# Changing a two-helix minibinder against a Pseudomonas response regulator

The target was a response regulator from Pseudomonas, possibly a single domain of the protein.

Target sequence: MKILIVEDDENKRSQLNSFIEANFPELTVVNAFSIQKGLDHVFDDKIDLIVLDMTLPTYDVTPDEPGGGTNIYGGCDFLSQLDRFDIKTPAIVVTQFEIFGSGSRTMTLEGLRDLLKKEHADNCYGLVYYNASSETWIGELDSLLKSLLEIQGLGEGK

Starting design, 65 residues: GEAEKERRFARGTQAFRDLAQRIVDAFIRFLEEQGISEGAQKRLVKSLRRAYRVAYIAFRKAMRQ

Co-folded model of the target and the binder:
């Protein structure tokens, strides 16, 4: 069983990997650092679960290439791509931002939760707030992943 | 080199996904013009998206050759 982590921040990605290794050692982790590479894995591999950051570059950033710029709603774009092909792979969004956008077009974490429920209900099973100085996200992510594994039948044969 | 091949693959696959969505949008408009019920429209659109998934997988393989 494979879990895809789409996250370009090295520290957050390392924390997510360590969490999975410690709490879900039966899962094989696949990492992607951009929307495009994450999607490549979804279509090329059997991905059972997705942990998805909201702010992502379109392409991997390299010394020779800028990566297509950072998209503050890249996670929503990722989910929209799954929807384009009727792919039902479940995802949990894990974000470190409480406020999205600027000026009169700001969105709170609660607003993002409502958006995900309204527009991405087929894939998005939850939104977790990540704070590197706190461990609150661990309990929330653990609970959501256990629920997903049970619902998907991926915990059969435990 | 390998970087150029990856860029071509990434751009080509993204272009396919965008094209597929534009066709789905046109299909929805066509179904609305035909007076197809909302429930039937959803089922027909879902079928088209699944067909595009199959075509897209084949396209990705072709792009890698």
């Amino acid at each position: 069983m494979k879990i895809l982590i789409v996250e370009d921040d090295e520290n957050k990605r390392s924390q997510l990997n360590s969490f999975i290794e410690a709490n879900f050692p039966e899962l094989t982790v696949v990492n992607a650092f951009s929307i495009q590479k994450g999607l490549d894995h979804v279509f090329d591999d059997k991905i059972d679960l997705i942990v998805l950051d909201m702010t992502l570059p379109t392409y991997d950033v390299t010394p020779d290439e800028p990566g297509g710029g950072t998209n503050i709603y890249g996670g929503c774009d990722f989910l929209s791509q799954l929807d384009r092909f009727d792919i039902k792979t479940p995802a949990i969004v894990v974000t470190q931002f409480e406020i999205f956008g600027s000026g009169s077009r700001t969105m709170t974490l609660e607003g993002l939760r409502d958006l995900l429920k309204k527009e991405h209900a087929d894939n998005c099973y939850g939104l977790v707030y990540y704070n590197a100085s706190s461990e609150t996200w661990i309990g929330e992510l653990d609970s959501l992943l256990k629920s997903l594994l049970e619902i998907q039948g991926l915990g059969e044969g435990k | 080199g390998e970087a150029e091949k990856e860029r071509r693959f990434a751009r080509g696959t993204q272009a396919f996904r965008d094209l597929a969505q534009r066709i789905v949008d046109a299909f929805i408009r066509f179904l609305e013009e035909q007076g197809i019920s909302e429930g039937a429209q959803k089922r027909l659109v879902k079928s088209l998206r699944r067909a595009y998934r199959v075509a897209y997988i084949a396209f990705r393989k072709a792009m890698r050759q």

The binder lay against the target with both helices. On helix 1, E6, R7 and D18 formed salt bridges with target K37, E65 and R84, while T13, Q14 and R17 hydrogen-bonded to target Q36, Y59 and Q81. On helix 2, Y52, R53 and Y56 gathered around target F85, K46 and R50 met target D86, and R60 and R64 reached the acidic patch at target D40 and D44.

All structures and outcomes here were computed, with each effect judged from how the predicted interfaces compared, and nothing was measured. Each round started from the working design, the best so far, and changes always refer to binder residues.

## Round 1

K46F/R60A scored far below the starting design, and the variant could not be placed reliably on the target. K46 had rested against target D86, while R60 had paired with target D40 and D44 and lain against F43. Alanine offers neither that charge nor that reach, and phenylalanine is a poor partner for aspartate, so either change could have contributed.

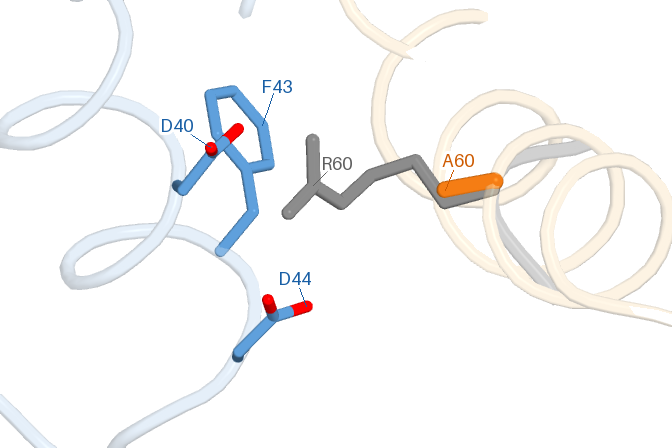
R60A near target D40, F43 and D44, overlaid on the earlier pose, with the old side chain gray, the new one orange and target residues blue. The close-ups each come from a single predicted structure, whose polar contacts are dashed; the discussion ignores those that don't recur across predictions.

## Round 2

With R17I/K46H, predicted binding was much weaker, and no dependable pose emerged. R17 had hydrogen-bonded to target Q36 and Q81 and leaned on F85. Isoleucine's side chain cannot make such bonds, though the simultaneous change beside target D86 left the cause open.

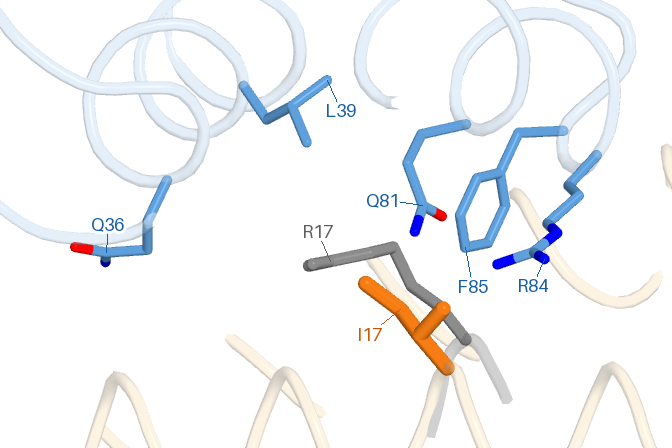
R17I with target Q36, L39, Q81, R84 and F85.

## Round 3

F9D/Y56N also scored far below the starting design, with its placement uncertain. Y56 had covered target F43 and F85, nonpolar rings that a small amide would cover poorly. F9 had only grazed target D40, but aspartate there may have added repulsion.

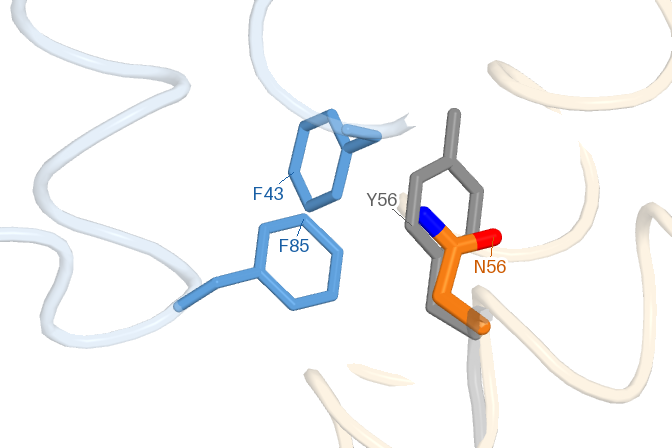
Y56N overlaid on the earlier pose, beside target F43 and F85.

## Round 4

Predicted binding was weaker for E6D/Q14N. The shorter D6 lost the salt bridge to target K37, whereas N14 kept the hydrogen bond to target Y59 and settled against its ring. Binder R53 also lost a bond to the target F85 backbone. New contacts, including binder R11 with target E65, apparently did not compensate.

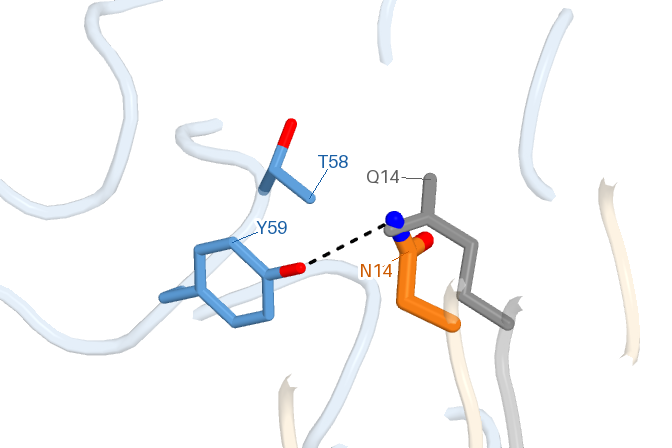
Q14N next to target T58 and Y59.

## Round 5

A10G/R49Y left predicted binding much weaker and the pose unresolved. A10 had nestled against target Q36 and Y59, and glycine removes that methyl group while tending to loosen a helix. R49 had lain along target R84 and F85 and bonded to the R84 backbone, an arrangement a rigid ring might not reproduce.

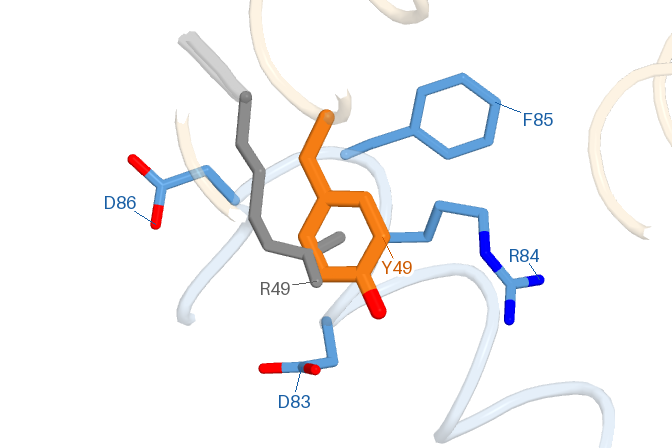
R49Y with target D83, R84, F85 and D86.

## Round 6

F16M/R53M scored below the starting design. M53 kept nonpolar contact with target F85 and I87 and added F43, but gave up arginine's hydrogen bonds to the backbone of F85 and D86. M16 lost phenylalanine's faint touch on F85. The result suggested that nonpolar contact alone was not enough at position 53, although that change was not isolated.

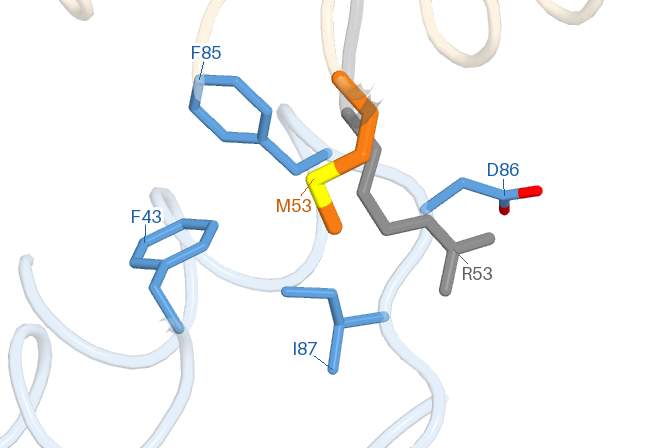
R53M among target F43, F85, D86 and I87.

## Round 7

Predicted binding was stronger with T13Q/Q21R, which became the working design. T13 had bonded only to target Q36. The longer Q13 kept that bond, lay against Q36 and also bonded to target D40, a plausible source of the gain. R21 stayed against target R84 despite their like charges. Elsewhere, binder R11 engaged target Y59 and E65, while the binder's Q14 and D18 lost their bonds to Y59 and R84.

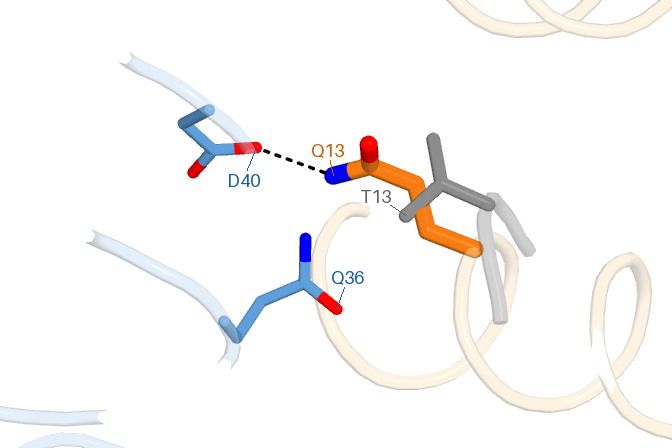
T13Q beside target Q36 and D40.

## Round 8

R11Y/R64N scored far below the working design. Y11 still touched target Y59 but could not keep the salt bridge to E65, and N64 no longer reached target D44. Each change took a positive charge away from an acidic partner, which probably explained the drop.

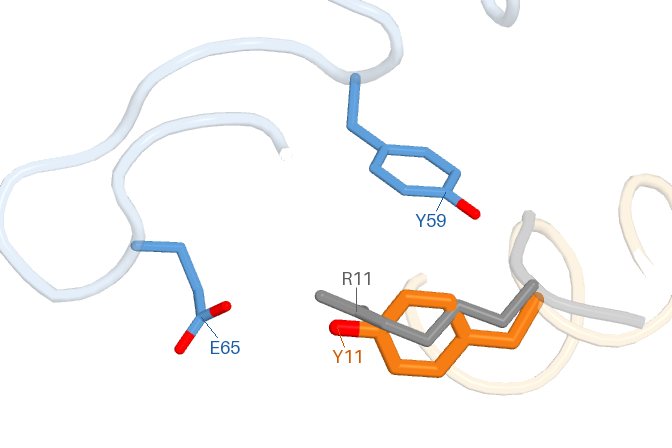
R11Y with target Y59 and E65.

## Round 9

For A10S/R53E, predicted binding was much weaker, and no trustworthy pose was found. R53 had stretched across target F85 and I87 to the D86 backbone. Glutamate cannot donate that hydrogen bond and would bring a negative charge near D86. Serine also put a polar group where A10 had met target Y59.

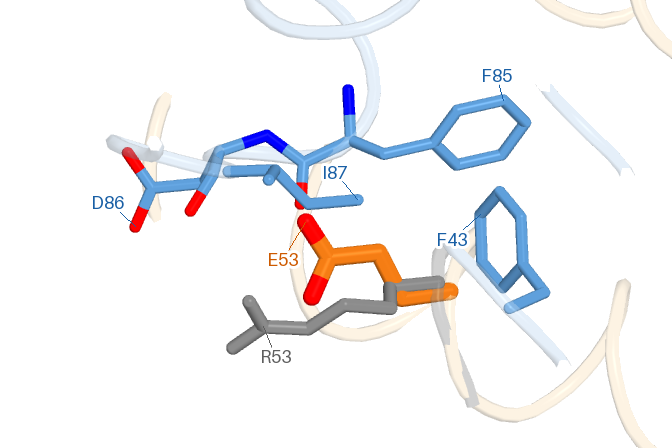
R53E overlaid on the earlier pose, near target F43, F85, D86 and I87.

## Round 10

R7N/R17I came out far below the working design. N7 replaced the salt bridge to target E65 with a hydrogen bond. I17 still touched target Q81 and F85 but lost contact with L39 and the bonds to Q36 and Q81, and binder Q13 lost its bond to Q36 too. R17I had now accompanied large drops with different partners, which pointed toward a need for arginine's reach and polar tip.

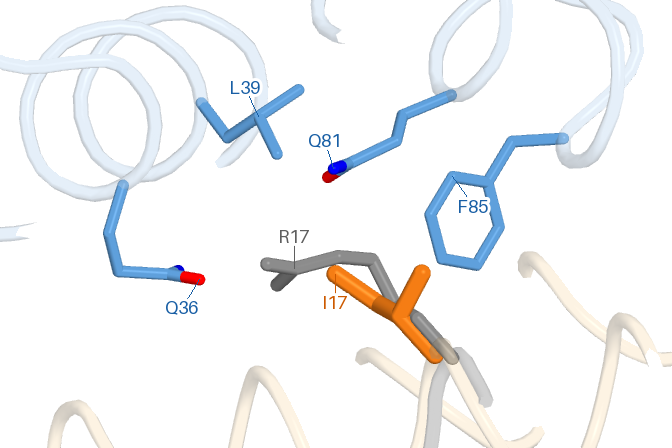
R17I with target Q36, L39, Q81 and F85.

## Round 11

V24E/K46Q scored above the working design and was carried forward. V24 had made no consistent contact, whereas E24 formed a salt bridge with target R84. Q46 only brushed target D86, where lysine had rested, and binder R49 traded a salt bridge with target D83 for a backbone hydrogen bond. The new charge pair seemed the likelier benefit.

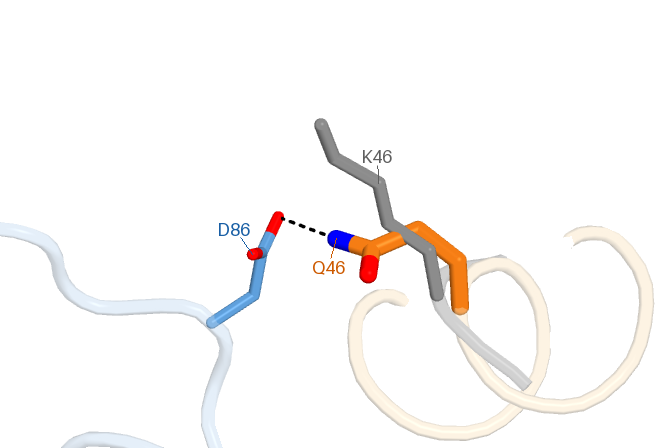
K46Q beside target D86.

## Round 12

Predicted binding was much stronger with R50K/Y52F, and this variant became the working design. K50 kept the salt bridge to target D86 with less surrounding contact. F52, lacking tyrosine's hydroxyl, stayed against target R84 and F85, and binder F16 and A20 now closed in on F85 as well. A snugger nonpolar pocket around that ring may have been responsible, but neither change was tried alone.

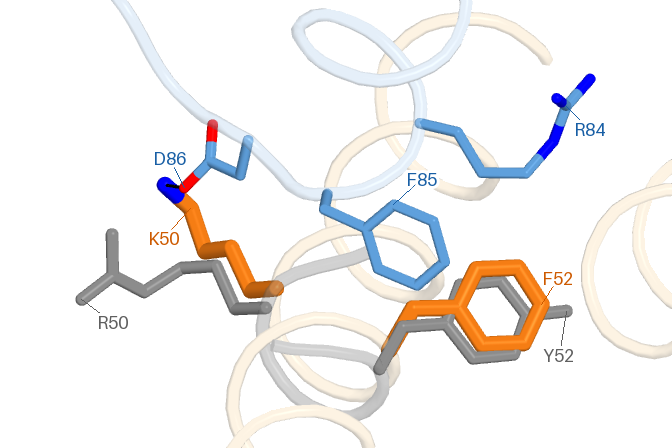
Y52F and R50K with target R84, F85 and D86.

## Round 13

Q13G/R17K gave weaker predicted binding. G13 lost glutamine's bonds to target Q36 and D40. K17 preserved the contacts with target L39, Q81 and F85 but not the bond to Q36. Neither position now held Q36, and binder A20 slipped off F85, which together could account for the decline.

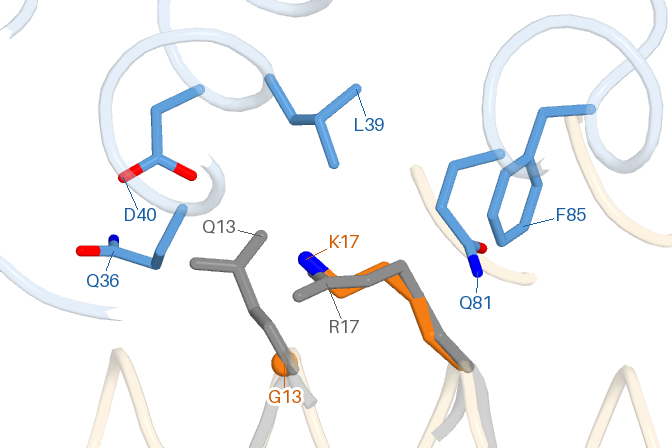
R17K and Q13G with target Q36, L39, D40, Q81 and F85.

## Round 14

R7Y/K50H scored about level with the working design, which was kept. Y7 gave up the salt bridge to target E65 and only skimmed that residue, while H50 replaced the salt bridge to target D86 with a hydrogen bond. Both sites appeared tolerant, perhaps because binder R11 could still serve E65 and histidine remained a polar partner for D86.

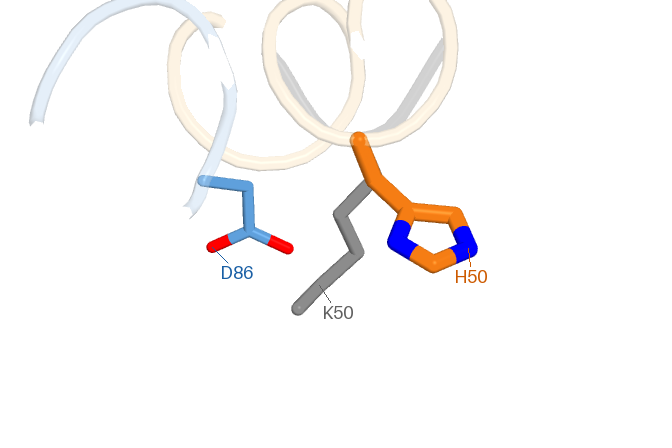
K50H next to target D86.

## Round 15

With F9L/Y56W, the design scored far below the working design. L9 lost only a marginal contact with target D40, and W56 still covered target F43 and F85. However, binder Q13 lost its hold on target Q36 and D40. The larger ring may have crowded this area, or leucine may have altered how helix 1 sat.

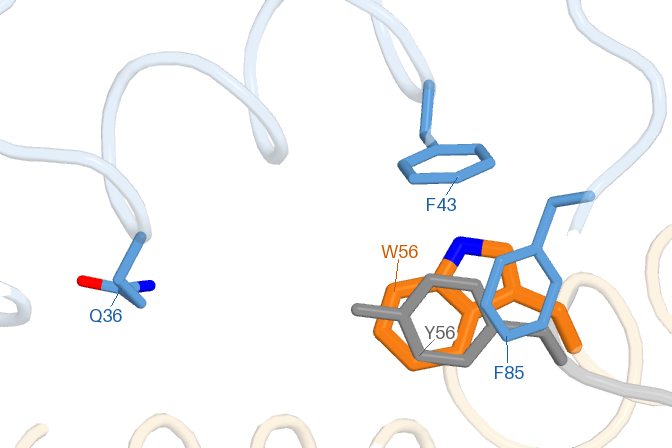
Y56W with target Q36, F43 and F85.

## Round 16

Predicted binding was much weaker for Q13D/F52I, and the binder's position was uncertain. Aspartate shortened the side chain that had linked target Q36 and D40 and set a negative charge near D40. Isoleucine removed the flat ring that had lain against target R84 and F85. Either could have unsettled the interface.

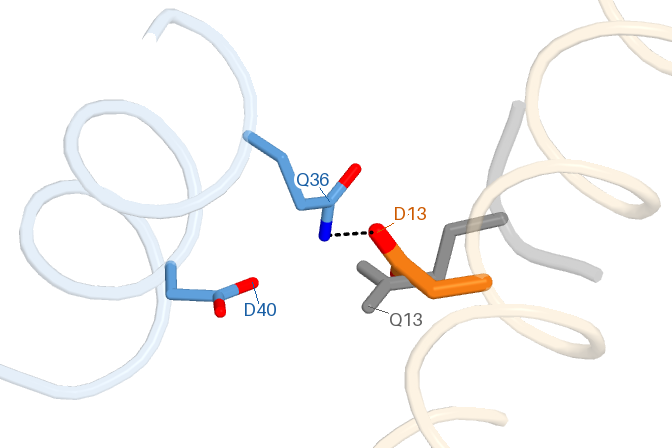
Q13D near target Q36 and D40.

## Round 17

R11E/Y56R scored far below the working design, and the binder shifted on the target. E11 lost both target Y59 and E65, as might be expected when two acids face each other. R56 still touched target F43 and F85, though without an aromatic ring. In the new pose, binder Q13 left target Q36 and Q14 moved in, so the effects extended beyond the changed sites.

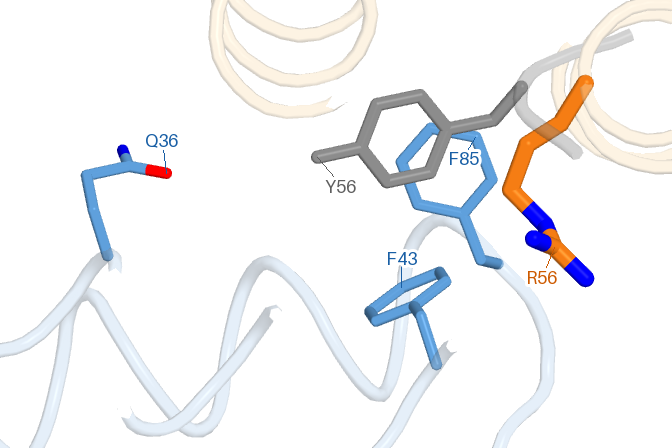
Y56R with target Q36, F43 and F85.

## Round 18

E24R/K50F made predicted binding much weaker. R24 turned the salt bridge with target R84 into a meeting of like charges, and binder F52 lost contact with R84. F50 made only glancing contact with target D86, dropping the polar interaction that arginine, lysine and histidine had all supplied. A new salt bridge from binder R49 to target D83 evidently did not offset these losses.

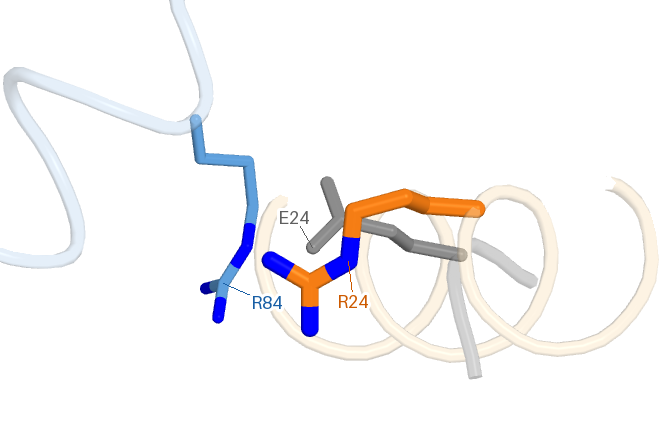
E24R beside target R84.

## The final design and what the target wants

The best design overall came from round 12 and carried T13Q/Q21R/V24E/K46Q/R50K/Y52F. It scored far above the start, with a confidently predicted interface.

Final design: GEAEKERRFARGQQAFRDLARRIEDAFIRFLEEQGISEGAQKRLVQSLRKAFRVAYIAFRKAMRQ

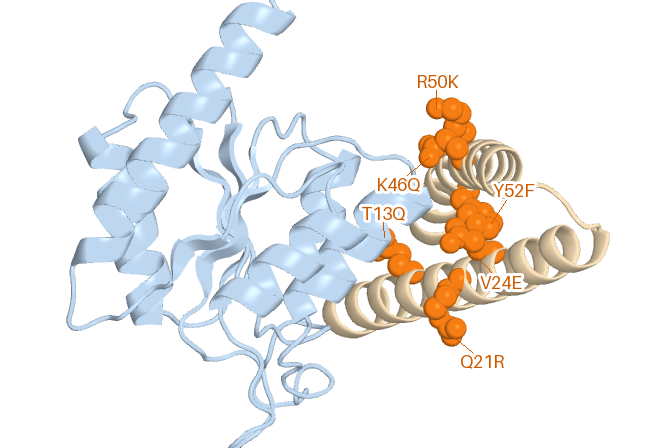
The whole final complex, with the target pale blue, the binder pale orange and side chains that differ from the start as orange spheres.

Because changes came in pairs, preferences at single positions remain inferences. The predictions favored a close nonpolar fit around target F85 and F43, supplied by binder F16, A20, F52, Y56 and I57. Phenylalanine suited position 52 and tyrosine position 56, where smaller, larger and charged replacements all appeared in poorer designs.

Around that core, the predictions favored long side chains with hydrogen-bonding tips: binder Q13 for target Q36 and D40, R17 for Q36, and R53 for the D86 backbone. Binder A10 and R49 were best left as they were.

At the edges, they favored complementary charges. Binder E6 and E24 met target K37 and R84, binder R11 met target E65, and binder R60 and R64 met the D40 and D44 patch. Position 50 accepted lysine or histidine opposite target D86, and position 7 appeared flexible. The predictions argued against reversing the charges at binder positions 11, 24 and 53, shortening the side chains that reach polar partners, or replacing their tips with purely nonpolar groups.